# Substitutions in a minibinder against a YqgE/AlgH family protein

The target was a YqgE/AlgH family protein.

Target sequence: MASLIEPGSLLISMPSMLDPNFMHTVVLLVDHTPMGAYGLVVNRQLGADLGGLMSDRTSSTFPVYCGGPVETQTLQFVHRLPQLISGGTRLGQDLYLGGSIEAMLGVVEEEGVGADLRVLLGSSGWGGGQLENELQTGSWRQAPPDADSVFKAGSAESIWRAILGGLDAEGEQLSHLPPDVRWN

Starting binder sequence: MSFEIFILILHRPGKPETLIIIKDEEALREAASRRGIDFEEIRRRRSELASDPERRTLRFELGGYEVEITLQ

This is the structural model for those sequences.
């Protein structure tokens, strides 16, 4: 059986990734089984905030990210606040998926909470064998769990370049390539 | 008659809560179908909530889920 990737690991798209849903993305892998995989793009902000999405529940301007093209109306969040937000699923020593929605809405008003919480609409999915094939063909670079990368601030491209460039010498070289690698 | 948007929160014990912004009937059907829960019962409960001027939120159990509807 092919080697399965640990939940909480990161998938960093390589410059050869041509799918517009995943170009210049960092994906937090939530689950990987022989039947497929499930992840959240963590570095693409939507133009919406929580108050715009849930006006009866909050007026917060906390940013919302696009987790991917699947179930784009389903809200999820990842955090490292288990003492404040209970009921989440641990993805690694520092990361939790979800938990109490009411608790999350309570903490989004705190200054600086974006370093510990990310709210997303939608998710990303792979069919059986698909992620393994994409790894084999070089579409993704796998990295171990790293919460600081998940909560890094910036534009999608700048976050992607910083994370890829911080992995090793090859990643640093690749992080300087222009957005359209076919042009080079 | 326009569809009134609502928030659906679903919780299966031992798992994180899931929040879905239900903007139309198709979104509700998809959310219910993916989870094997009864679309018509959610719609009925939503109508019950909408007819009560004193409540914005309704909680109930359905198909192994704890369900919350909040009117937008």
């Amino acid at each position: 059986m092919a080697s399965l990737i640990e939940p909480g690991s990161l998938l960093i798209s390589m410059p050869s990734m041509l799918d517009p849903n995943f170009m210049h993305t960092v994906v937090l892998l939530v689950d990987h089984t022989p039947m497929g995989a499930y992840g959240l793009v963590v570095n693409r902000q939507l133009g919406a905030d929580l108050g715009g999405l849930m006006s009866d529940r909050t007026s917060s301007t906390f940013p919302v990210y696009c987790g991917g093209p699947v179930e784009t109306q389903t809200l999820q969040f990842v955090h490292r606040l288990p003492q404040l937000i209970s009921g989440g699923t641990r993805l690694g020593q520092d990361l939790y998926l979800g938990g109490s929605i009411e608790a999350m809405l309570g903490v989004v008003e705190e200054e600086g909470v974006g370093a510990d919480l990310r709210v997303l609409l939608g998710s990303s999915g792979w069919g059986g064998g698909q992620l393994e094939n994409e790894l084999q063909t070089g579409s993704w670079r796998q990295a171990p769990p790293d919460a600081d990368s998940v909560f890094k601030a910036g534009s999608a491209e700048s976050i992607w370049r910083a994370i890829l460039g911080g992995l090793d010498a090859e990643g640093e070289q690749l992080s300087h390539l222009p957005p359209d690698v076919r042009w080079n | 008659m326009s569809f009134e948007i609502f928030i659906l929160i679903l919780h299966r014990p031992g798992k994180p809560e899931t929040l879905i912004i239900i903007k139309d009937e198709e979104a509700l059907r998809e959310a219910a179908s993916r989870r094997g829960i009864d679309f018509e019962e959610i719609r009925r409960r939503r109508s019950e909530l909408a007819s009560d001027p004193e409540r914005r939120t309704l909680r109930f159990e359905l198909g192994g889920y704890e369900v919350e509807i909040t009117l937008q």

All structures and outcomes here were predicted by computation, and none was measured experimentally.

## Mutant 1: R34H

R34H left predicted binding about where it was. In the binder's first helix, R34 had lain against target E71 and formed a salt bridge with it, whereas the shorter histidine only grazed E71. That bridge therefore seemed dispensable. The starting design remained the reference, the best design so far and the base for the next mutant.

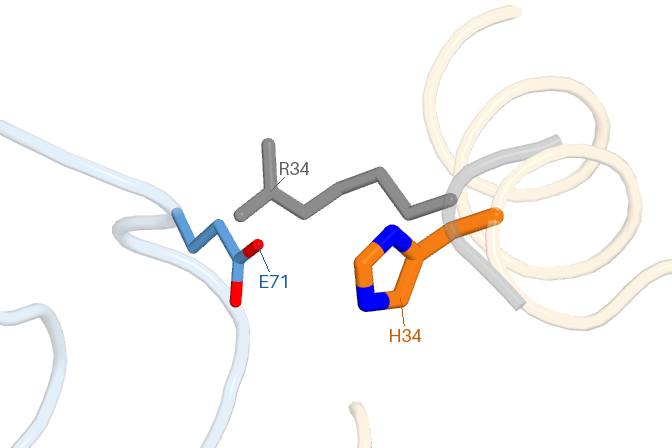
R34H beside target E71, with the old side chain in gray, the new one in orange and the target in blue. In every panel, a dashed line is a polar contact in that particular model; the discussion ignores those that don't recur across predictions.

## Mutant 2: I20S and I21Y

Predicted binding after I20S and I21Y was weaker. In the binder's second strand, I20 had rested against target Q73, while I21 met target L53 and shared a backbone hydrogen bond with Q73. The mutant could not be placed reliably. Serine may have offered too little surface, or tyrosine too much bulk, and neither was kept.

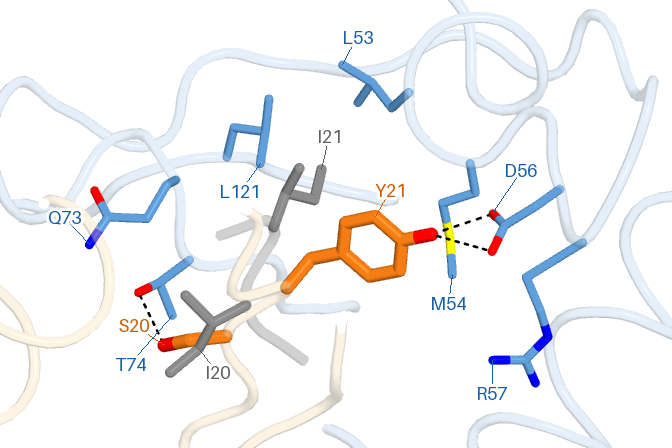
I20S and I21Y among target residues including L53, Q73 and L121.

## Mutant 3: P16R and A27F

For P16R with A27F, the result was a large loss in computed binding relative to the reference. Binder loop residue P16 had sat against target G88, and A27 in the first helix had only brushed target Q73. The new arrangement was uncertain. Losing proline's rigidity or crowding either site could have been responsible, and the pair was discarded.

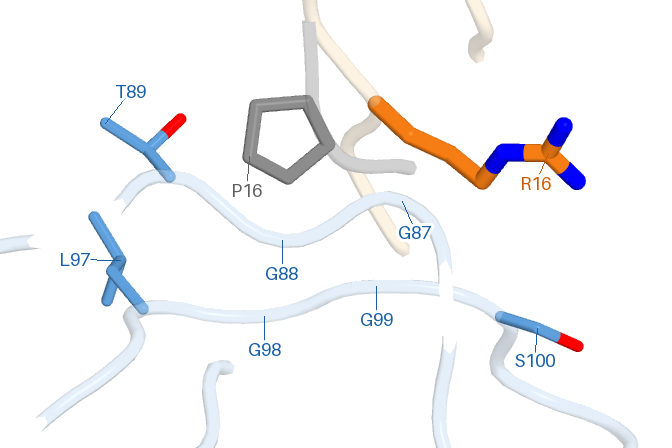
P16R, overlaid on the earlier design's pose, near target G87, G88 and G98.

## Mutant 4: R34Y

In the modelled complex, the R34Y mutant bound about as favorably as the reference. Like histidine, tyrosine gave up the salt bridge and made only marginal contact with target E71, again suggesting that binder position 34 did not need a positive charge. The reference kept R34.

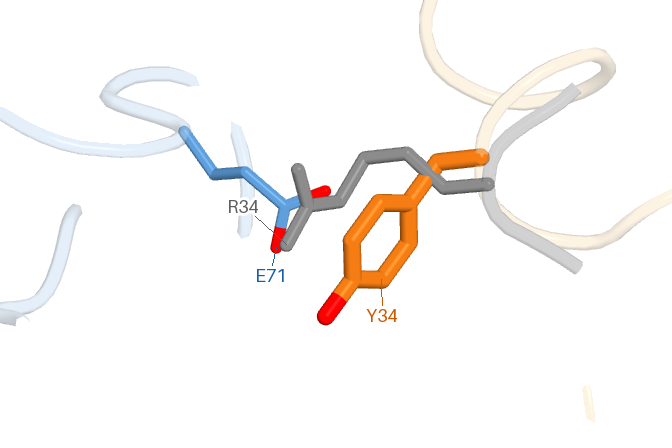
R34Y next to target E71.

## Mutant 5: I5K

I5K boosted predicted binding. Neither isoleucine nor lysine at this binder loop position made steady contact with the target, and elsewhere binder Q72 lost its contact with target M54, so the contacts did not explain the gain. The mutant became the reference.

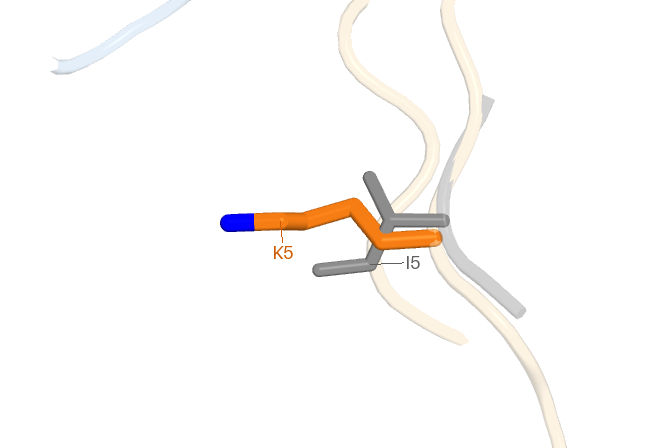
I5K, with no target residue close enough to be drawn.

## Mutant 6: T18R

After T18R, computed binding was weaker. In the binder's second strand, T18 had just skimmed target T74, while arginine reached target Q76. Threonine suits strands well, and the new contact may not have repaid the cost of replacing it with a long, flexible side chain. T18 stayed.

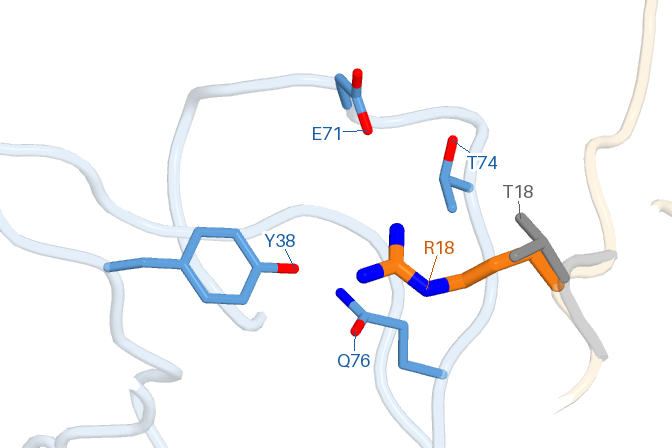
T18R with target Y38, E71, T74 and Q76.

## Mutant 7: I21T and R35L

The pairing of I21T and R35L gave a large predicted loss against the reference. Binder I21 had supplied hydrophobic contact with target L53, and R35 in the first helix had formed a salt bridge with target E71. No dependable binding geometry emerged. Threonine is smaller and more polar than isoleucine, and leucine cannot form a salt bridge, so either could have hurt. Both were dropped.

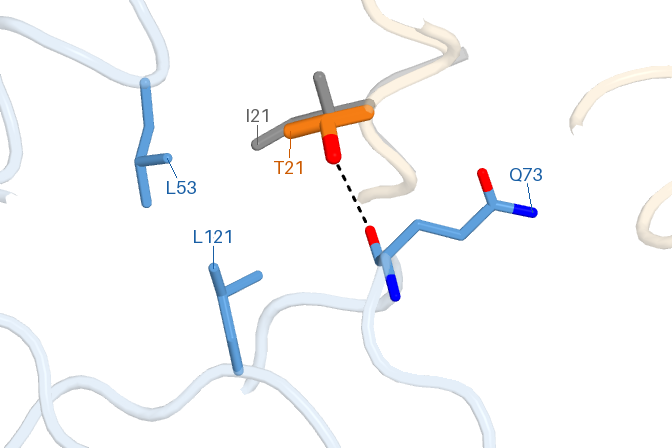
I21T with target L53, Q73 and L121.

## Mutant 8: F6I and E17D

Modelled with the target, the mutant carrying F6I and E17D bound more favorably than the reference. Position 6, in the binder's first strand, had no lasting target contact before or after. Binder loop residue E17 had touched target I101 and hydrogen-bonded to its backbone. D17 kept those interactions, settled against target G99 and S100, and added a backbone-to-backbone hydrogen bond with G99. Elsewhere, binder I21 gained contact with target L121, and binder Q72 returned to target M54.

The shorter aspartate plausibly let the binder and target loops draw closer, although a contribution from F6I could not be excluded. Both substitutions entered the reference.

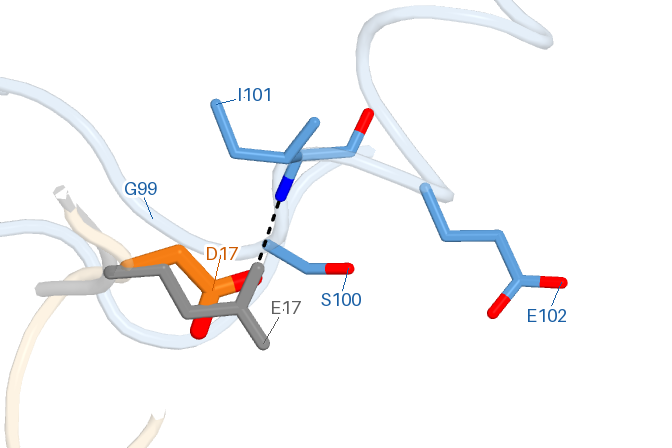
E17D beside target G99, S100, I101 and E102.

## Mutant 9: D17F and I21L

Together, D17F and I21L sharply reduced predicted binding. Binder D17 had fitted against target G99 through I101, and binder I21 against target L53 and L121. The mutant's contacts could not be read with confidence. Phenylalanine has no side-chain oxygen to accept a hydrogen bond, and leucine branches differently from isoleucine, so either site may have suffered. The reference stood.

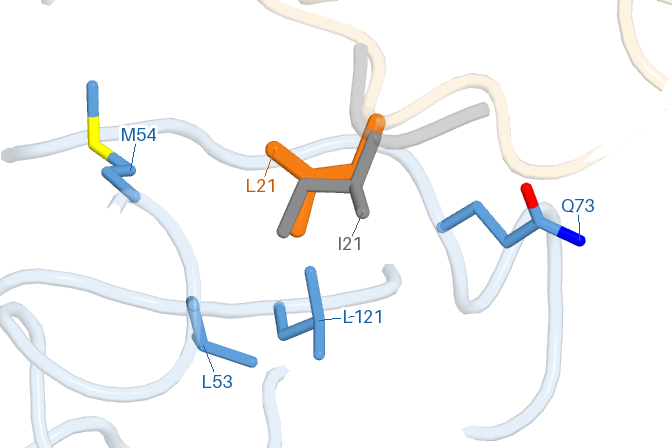
I21L with target L53, M54, Q73 and L121.

## Mutant 10: D17I and R56Y

Binding after D17I and R56Y was predicted to be far weaker. Isoleucine removed the binder's carboxylate near target I101, while tyrosine replaced a loop arginine that had formed a salt bridge with target D56. The complex had no convincing arrangement, and the loss of either polar interaction might have mattered. Neither substitution was retained.

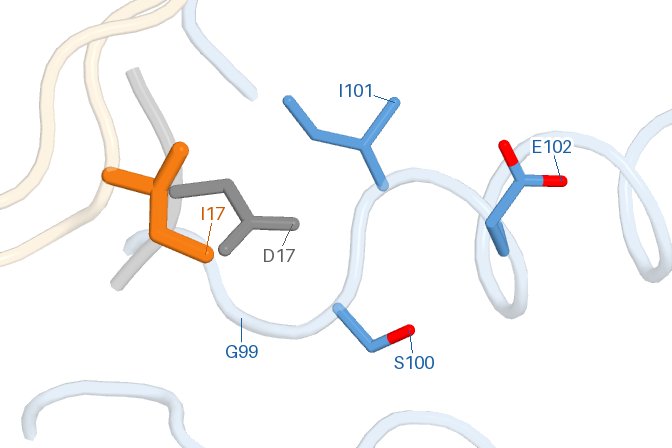
D17I near target G99, S100, I101 and E102.

## Mutant 11: I20V

For I20V, computed binding came out level with the reference. Valine lay against target Q73 just as isoleucine had, suggesting that a smaller β-branched side chain was enough at this strand position. The reference kept I20.

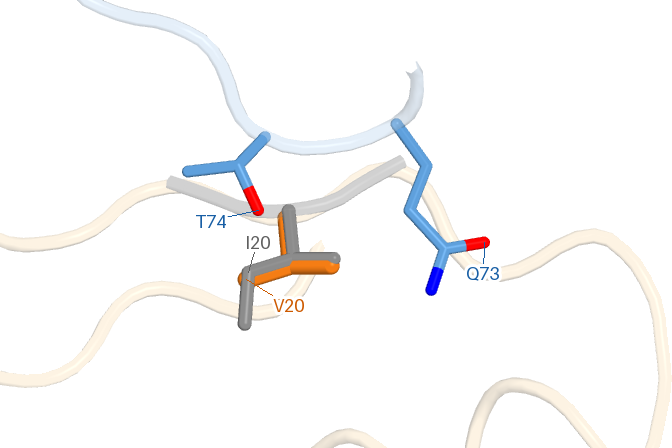
I20V beside target Q73 and T74.

## Mutant 12: L19F

In the predicted complex, the L19F mutant bound less favorably than the reference. Like leucine, phenylalanine in the binder's second strand contacted target M54, L75 and I101 and kept the backbone hydrogen bond with L75. Its neighbors changed, however: binder I20 lost target Q73, and binder I21 traded target L53 and L121 for Q73. The larger ring probably disturbed the seating of the strand, and L19 stayed.

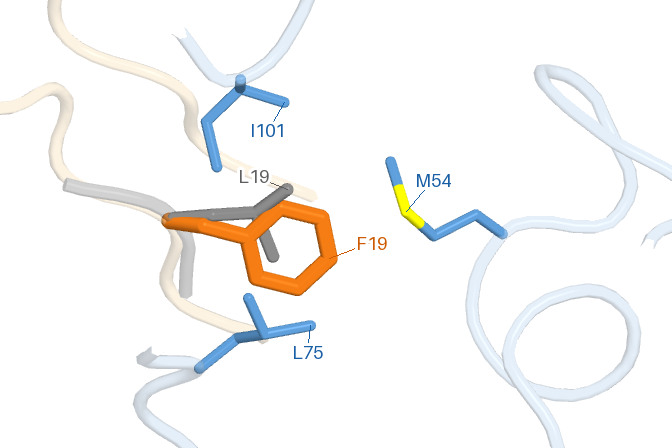
L19F among target M54, L75 and I101.

## Mutant 13: I20P and K23D

I20P with K23D greatly reduced predicted binding. Binder I20 and loop residue K23 had both leaned on target Q73, and the mutant's placement was unresolved. Proline lacks a backbone amide hydrogen and may have distorted the strand, but the charge reversal at position 23 could also have contributed. The pair was set aside.

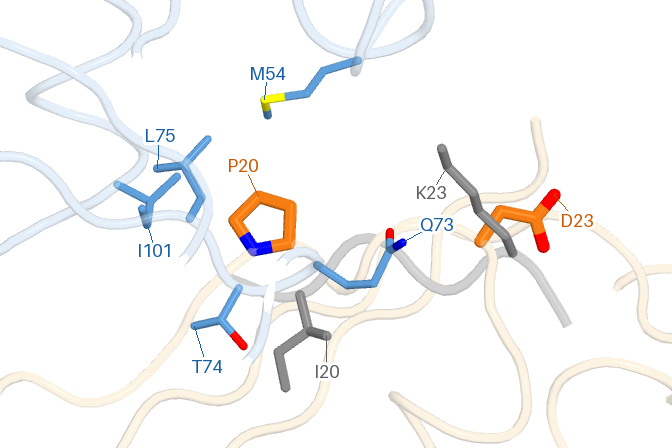
I20P and K23D, overlaid on the earlier design's pose, with target residues including Q73, T74 and L75.

## Mutant 14: T70D and Q72D

Predicted binding after T70D and Q72D was stronger. In the binder's fourth strand, T70 had simply rested against target R57, whereas D70 formed a salt bridge with it. At the binder's C terminus, D72 kept the contact with target M54 and hydrogen-bonded to the backbone of target S55 and D56. These gains apparently outweighed any repulsion from the nearby negative charge of D56. Both substitutions joined the reference.

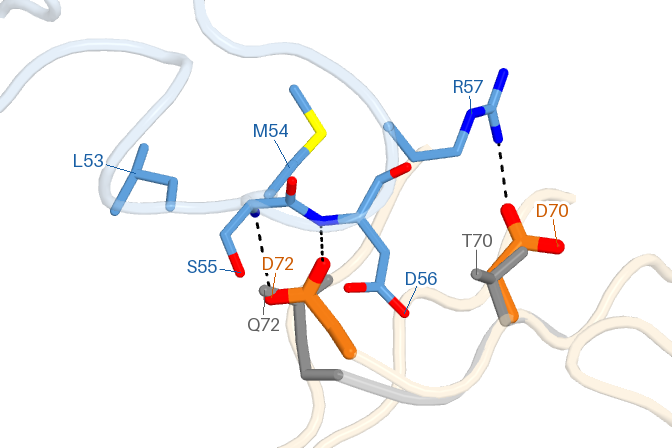
T70D and Q72D along target residues L53 through R57.

## Mutant 15: R43K and D72Q

For R43K with D72Q, the result was approximate parity with the reference in modelled binding. Position 43, in the binder's second helix, made no steady target contact with either side chain. The restored Q72 touched target M54 and D56 and kept the hydrogen bonds to the S55 and D56 backbone. This hinted that D70 mattered more than D72 in the preceding gain, though R43K prevented a clean comparison. The reference was unchanged.

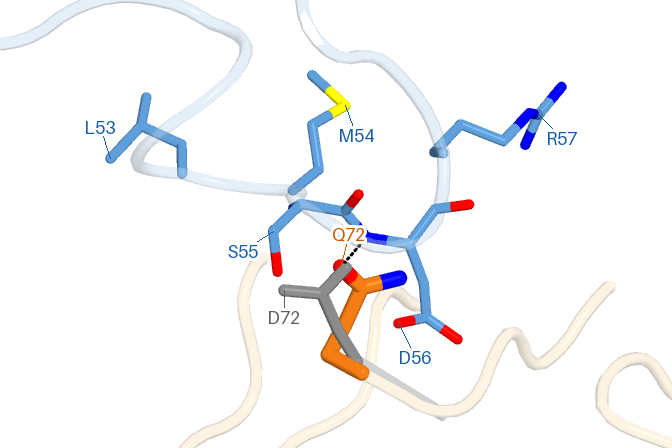
D72Q along target residues L53 through R57.

## The final design

The best design was mutant 14, carrying I5K, F6I, E17D, T70D and Q72D. It was predicted to bind far better than the start, with a confidently modelled interface. In this final model, binder K5 hydrogen-bonded to the backbone of target L53, an interaction not evident when the lysine was introduced.

Final binder sequence: MSFEKIILILHRPGKPDTLIIIKDEEALREAASRRGIDFEEIRRRRSELASDPERRTLRFELGGYEVEIDLD

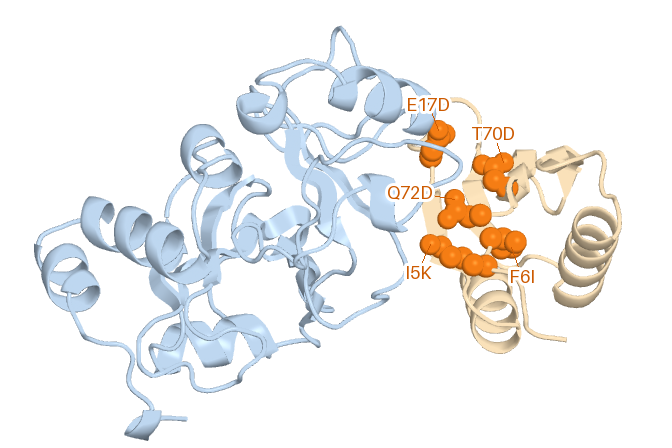
The whole final complex, with the target in pale blue, the binder in pale orange and the side chains that differ from the start as orange spheres.

## What this target wants from a binder

The predictions favored a binder strand whose backbone paired with target L75 and Q73 through positions 19 and 21. Leucine at 19 suited the hydrophobic patch of target M54, L75 and I101, supported by binder I7 and I9. Isoleucine or valine served at 20, and isoleucine at 21 met target L53.

Around that core, they favored aspartate at binder position 17, introduced alongside I6, against target G99 through I101, and lysine at 5. Charges were complementary where binder E68 and D70 faced target R57 and binder R56 faced target D56. At 72, either aspartate or glutamine reached the target backbone, while position 34 tolerated losing its salt bridge.

The predictions argued against phenylalanine at binder position 19 and arginine at 18. Every mutant that replaced I21, made 17 hydrophobic, put serine or proline at 20, or combined P16R with A27F also fared worse, although these changes came in pairs and individual blame remained uncertain.